Mutating a minibinder against a YncE family protein

The target is a YncE family protein from an unclassified Streptomyces.

Target sequence: MGGFGTLLYVTNQGSDSVSVISTITNAVIATIPVGNTPKGVAVGGLGTRLYVVNADSDTMSVINTDTYAVLRTVPVGANPGGMAVSPDGKSVYVTSQNDDTVTAIGT

Starting binder sequence: QSKSKKYNKAILYIRPGDGEMFPFEVDFPNKTEKEVEKLIIDFLKELKDSPKTAEEFRKKFKEYAKKQ

All structures and binding effects here are computed predictions, not measurements.

1. Problem: What is the verdict on the binder mutations Tyr13→His, Leu44→Pro and Leu47→Ala? Solution: Detrimental to predicted binding. His13 loses the backbone hydrogen bond to target Tyr9, although binder Ile11 gains one. Pro44 gives up leucine's packing against target Leu8 and Thr23, and proline may also distort this first helix. Position 47 has no lasting contact either way. The starting design stays.

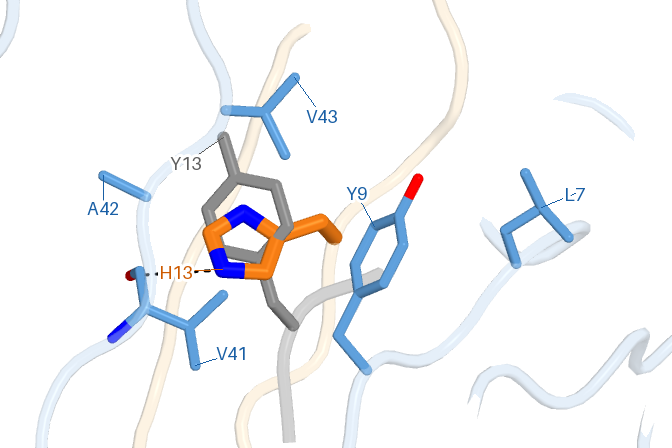
Tyr13→His near target Tyr9, Val41 and Val43, with the old side chain gray, the new one orange and target residues blue. In every panel, a dashed line is a polar contact in that particular model; a bond that most other predictions lack is treated as absent in the text.

2. Problem: After Leu12→Gly and Pro23→Arg, how well should this binder bind? Solution: Probably less well, so the candidate is dropped. Loop residue Arg23 adds a hydrogen bond to the backbone of target Val41, but binder Arg15 loses its backbone pairing with target Thr6. Leu12 only grazes the target, so any harm from glycine may come from loosening the binder's first strand.

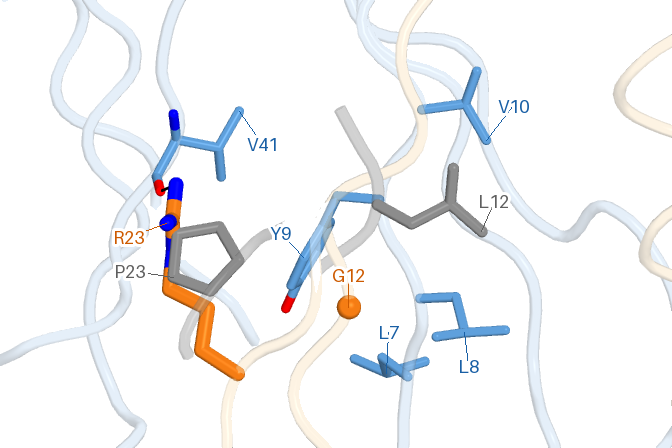
Leu12→Gly and Pro23→Arg, with target Leu8, Tyr9, Val10 and Val41.

3. Problem: Is this binder improved by Lys3→Asn, Arg15→Met and Thr53→Glu? Solution: It appears not; predicted binding is about the same. Met15 keeps the backbone pairing with target Thr6 and trades contacts with target Leu7 and Gly47 for packing against Tyr9 and Val43, perhaps an even exchange. Binder loop positions 3 and 53 make no steady contact before or after. Nothing is carried forward.

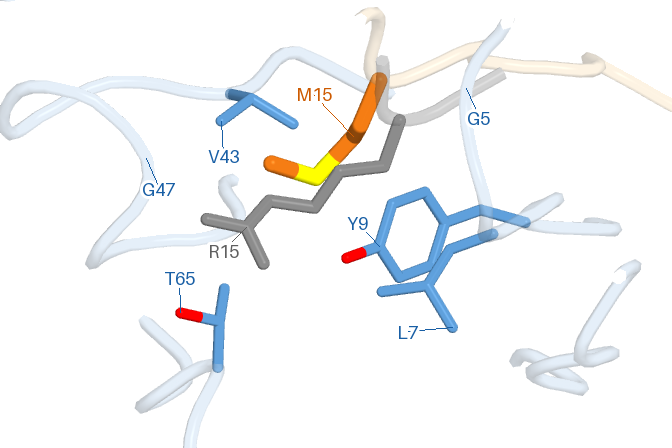
Arg15→Met, with target Leu7, Tyr9, Val43 and Gly47.

4. Problem: Binding-wise, would I regret ordering Glu33→Val, Val36→Ile and Ile40→Pro? Solution: Probably; predicted binding gets far worse. The candidate cannot be placed reliably on the target, so its contacts are unknown. Valine cannot reproduce Glu33's hydrogen bond to target Ser15, and proline may break the helix just where Ile40 rests on target Val10 and Ile21. The starting design stays.

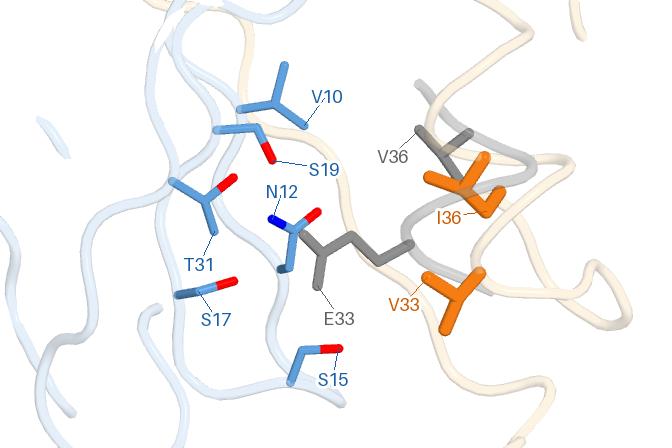
Glu33→Val and Val36→Ile laid onto the earlier design's pose, near target Val10, Asn12 and Ser15.

5. Problem: Will Ile14→Glu, Leu44→Thr and Phe57→Gly let the binder engage the target more strongly? Solution: No, far less strongly, according to the prediction. Again no trustworthy bound arrangement emerges. All three original side chains touch target Leu8, and Ile14 and Phe57 also meet target Phe4. A charge, a small polar group and a missing side chain probably suit this hydrophobic patch poorly. The candidate is discarded.

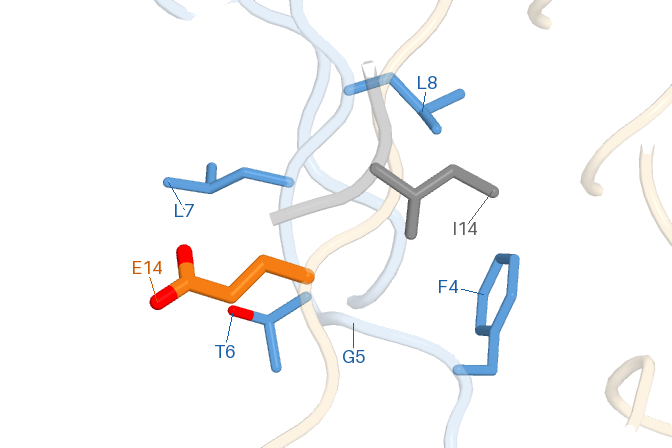
Ile14→Glu laid onto the earlier design's pose, near target Phe4, Gly5 and Leu8.

6. Problem: Weaker or stronger: the binder with Tyr7→Asn, Glu33→Gln and Pro51→Ile? Solution: Stronger, as modelled. Where Tyr7 has no lasting contact, Asn7 lies against target Asn12 and hydrogen-bonds to the loop backbone at Gln13 and Gly14. Binder Gln33 keeps the bond to target Ser15 and adds Ser17 and Ser19, plausibly because an amide both donates and accepts hydrogen bonds. Binder Ile51 settles against target Phe4, which proline only brushes. The credit cannot be divided, and all three enter the best design so far.

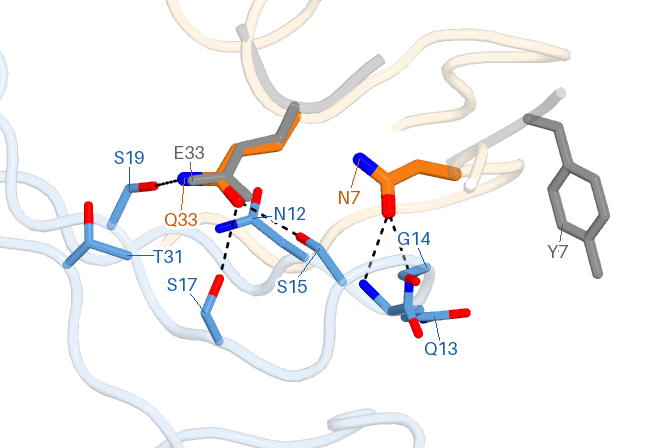
Glu33→Gln and Tyr7→Asn, with target Asn12 to Ser15, Ser17 and Ser19.

7. Problem: What is the verdict on Asn7→Tyr and Lys52→Tyr? Solution: Predicted to be detrimental. Restoring Tyr7 removes asparagine's hydrogen bonds to target Gln13 and Gly14, although binder Asn8 picks up one to Gln13. Position 52 only skims target Phe4 with either side chain. The reversal at position 7 is the likelier cause, but it is not tested alone. Neither mutation is kept.

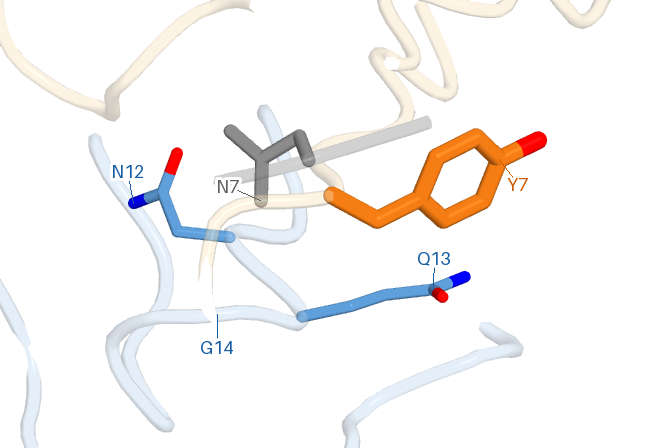
Asn7→Tyr, with target Asn12, Gln13 and Gly14.

8. Problem: After Ile14→Leu and Arg15→Gln, how well is this binder expected to bind? Solution: Probably about as well as before. Leu14 covers target Phe4 and Leu8 as isoleucine does. Gln15 preserves the backbone pairing with target Thr6 and Leu7 and the hydrogen bond to Tyr9, suggesting that arginine's charge is dispensable. The best design so far is unchanged.

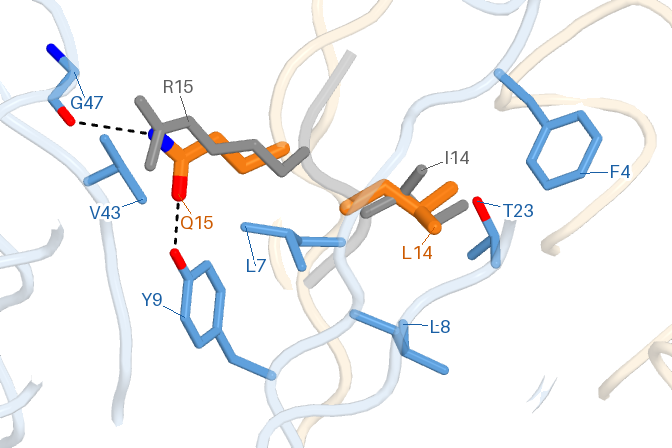
Arg15→Gln and Ile14→Leu, with target Phe4, Leu7, Leu8 and Tyr9.

9. Problem: Is this binder improved by Pro16→Asp and Lys45→Asn? Solution: It appears so; predicted binding improves. Just past the first strand, Pro16 hardly reaches the target, whereas Asp16 touches and hydrogen-bonds to target Thr6. On the helix, Asn45 keeps lysine's contact with target Asn26 and adds a hydrogen bond. Both short polar side chains find polar partners, so either could explain the gain. Both are carried forward.

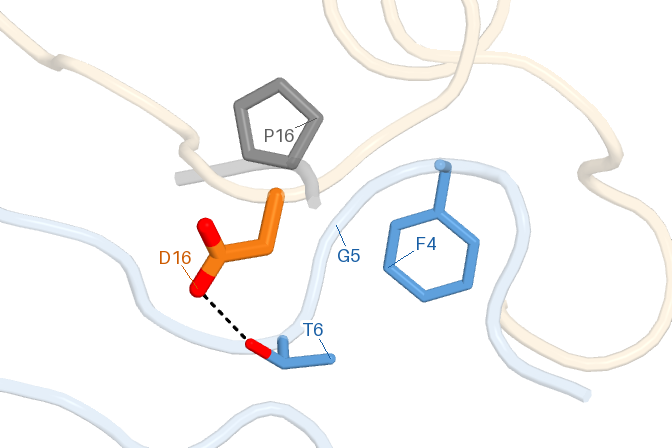
Pro16→Asp, with target Phe4, Gly5 and Thr6.

10. Problem: Would I regret ordering Ile14→Leu with Thr53→Ser, as far as binding goes? Solution: Not really; computed binding is about unchanged. Leu14 meets target Phe4, Gly5 and Leu8, just as isoleucine does, and binder position 53 stays at the fringe of target Gly3 and Phe4. These conservative mutations leave the chemistry much as it is, and neither is adopted.

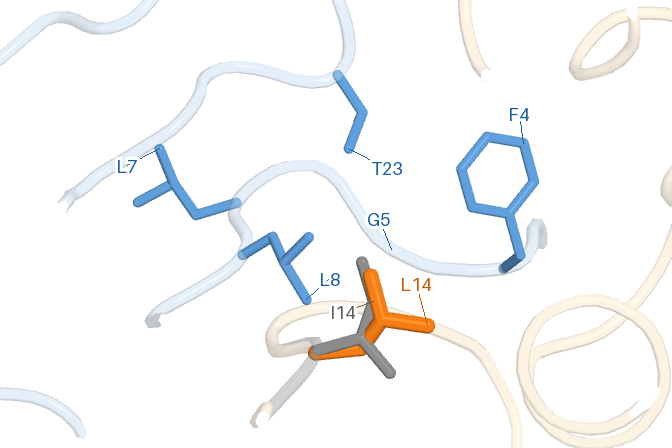
Ile14→Leu, with target Phe4, Gly5 and Leu8.

11. Problem: Will Asn8→Glu and Ile14→Leu let the binder engage the target more strongly? Solution: Yes, more strongly in the prediction. Asn8 has no steady contact, but the longer Glu8 hydrogen-bonds to the backbone of target Gln13, Gly14 and Ser15 and to the Ser15 side chain. A carboxylate suits such a cluster of donors. Binder Asn7 lets go of this loop, while binder Lys9 pairs with the backbone of target Gln13. Leu14 still covers target Phe4 and Leu8 and appears in two neutral candidates, so Glu8 probably supplies the gain. Both are kept.

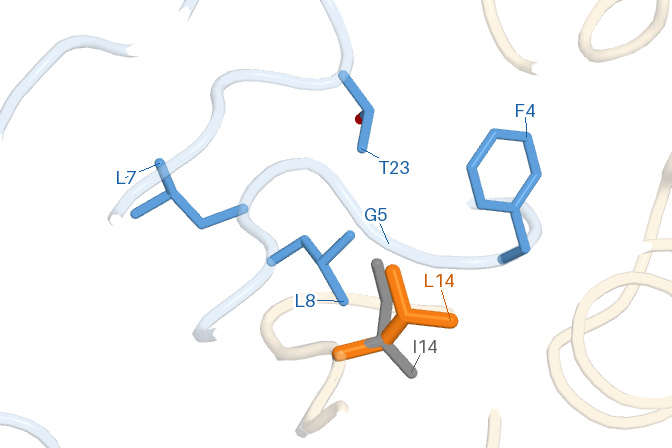
Ile14→Leu, with target Phe4, Leu8 and Thr23.

12. Problem: Weaker or stronger: the binder with Leu14→Phe, Arg15→Asp and Phe57→Trp? Solution: Weaker, by prediction. The larger Phe14 and Trp57 retain their contacts around target Phe4. Asp15, however, pairs with target Gly5 instead of Thr6 and Leu7, and loses target Tyr9 and Gly47. Binder Asp18 also loses its pairing with target Gly3. A disturbed strand end may be responsible, though crowding by the rings cannot be excluded. The candidate is dropped.

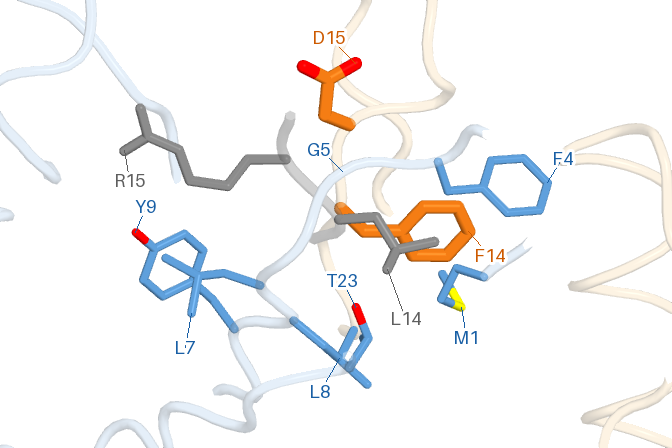
Arg15→Asp and Leu14→Phe, with target Phe4, Gly5, Leu7, Leu8 and Tyr9.

13. Problem: What is the verdict on Lys9→Ser and Ile51→His? Solution: Strongly detrimental to modelled binding. Ser9 keeps the backbone bond with target Gln13 but loses the longer lysine's packing against it. The more polar His51 leaves target Phe4, and binder Ile11 stops packing against target Thr11 and Val41. Lost packing in several places plausibly adds up. Lys9 and Ile51 stay.

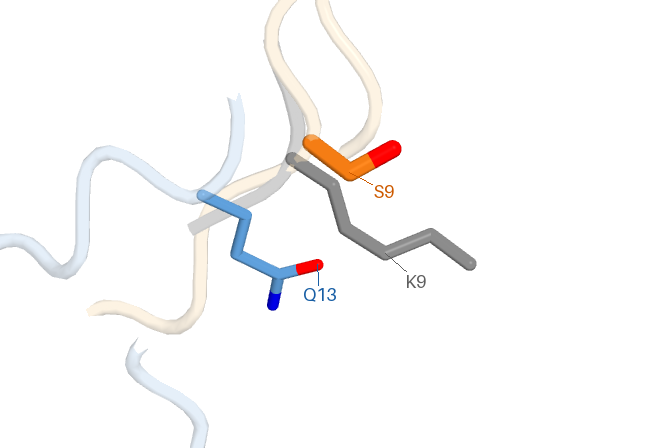
Lys9→Ser beside target Gln13.

14. Problem: After Glu8→Gln, Ala10→Leu and Leu44→Tyr, how well is this binder expected to bind? Solution: Probably far less well. Uncharged Gln8 still bonds to target Gln13, but no longer to Gly14 or Ser15. Binder Leu10 gains contact with target Val10, and Tyr44 trades target Asn26 for Leu8, yet binder Lys9 and Ile11 lose their backbone pairing with target Gln13 and Thr11. The added bulk apparently cannot make up for the lost hydrogen bonds. Nothing is kept.

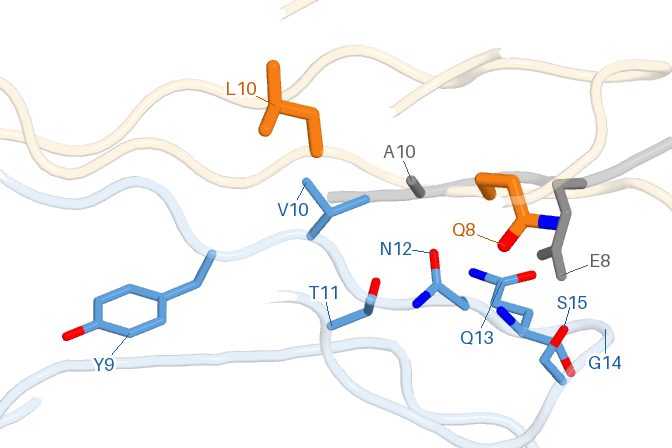
Glu8→Gln and Ala10→Leu, with target Tyr9 to Ser15.

15. Problem: Is this binder improved by Gln1→Asn, Ile11→Lys and Arg15→Phe? Solution: It appears not; predicted binding worsens greatly. Lys11 keeps its backbone bonds but loses isoleucine's packing against target Thr11 and Val41, a surface that may not suit a charge. Phe15 cannot make arginine's side-chain hydrogen bonds to target Tyr9 and Gly47, and binder Asp16 releases target Thr6. Position 1 has no lasting contact. Either strand mutation could be responsible, and the candidate is discarded.

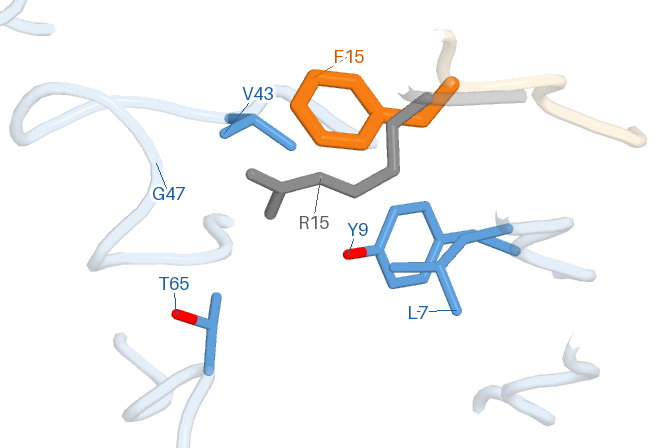
Arg15→Phe, with target Leu7, Tyr9, Val43 and Gly47.

16. Problem: Binding-wise, would I regret ordering Lys5→Asn and Lys48→Thr? Solution: Probably; computed binding gets far worse. Position 5 only brushes target Gly14 and Ser15 either way. Lys48 reaches from the helix to lie against target Phe4 and Asn26, hydrogen-bonding to Asn26 and the backbone of Thr23 and Ile24. The short Thr48 loses all of this, making it the likelier cause. The best design so far stands.

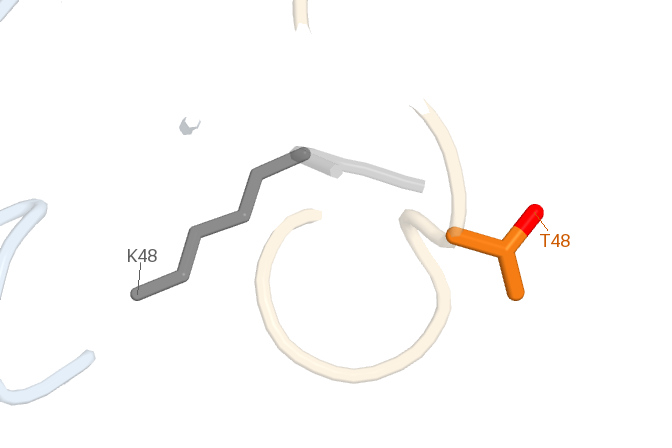
Lys48→Thr, with the old binder laid onto the new pose and no target residue close enough to draw.

The overall best is candidate 11, predicted to bind far better than the start, with a confidently modelled interface. It carries Tyr7→Asn, Asn8→Glu, Ile14→Leu, Pro16→Asp, Glu33→Gln, Lys45→Asn and Pro51→Ile.

Final binder sequence: QSKSKKNEKAILYLRDGDGEMFPFEVDFPNKTQKEVEKLIIDFLNELKDSIKTAEEFRKKFKEYAKKQ

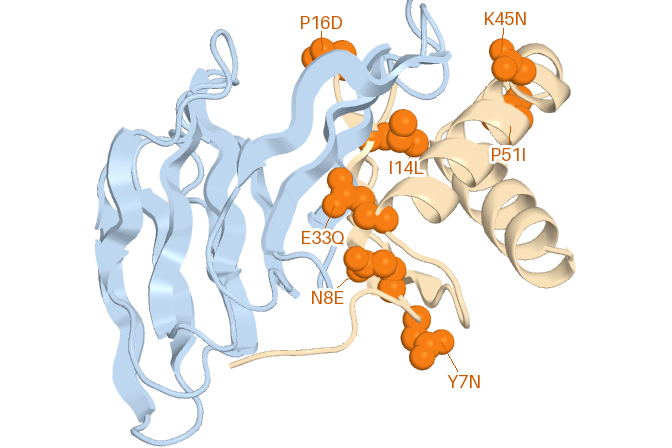
The whole final complex, with the target pale blue, the binder pale orange and side chains that differ from the start as orange spheres.

The predictions favor a binder strand whose positions 9, 11, 13 and 15 pair backbone to backbone with the target from Gln13 back to Thr6. They favor hydrophobic side chains at binder positions 12, 14, 40, 51 and 57 to cover target Phe4, Leu8, Val10 and Ile21. Binder Ile11 and Tyr13 rest against target Val41, and binder Leu44 against target Thr23. Position 14 accepts isoleucine or leucine, and position 15 appears to tolerate methionine or glutamine in place of arginine.

Around this core, they favor polar side chains that reach a partner: glutamate at 8 for the target's Gln13 to Ser15 loop, aspartate at 16 for target Thr6, glutamine at 33 and glutamate at 37 for target Ser17 and Ser19, and asparagine at 45 and lysine at 48 around target Asn26. Judging from mutations made in combination, they disfavor proline in the first helix, glycine in the pairing strand, charge at 11 or 14, aspartate or phenylalanine at 15, histidine at 51, short side chains at 9 or 48, and new packing gained at the cost of backbone pairing.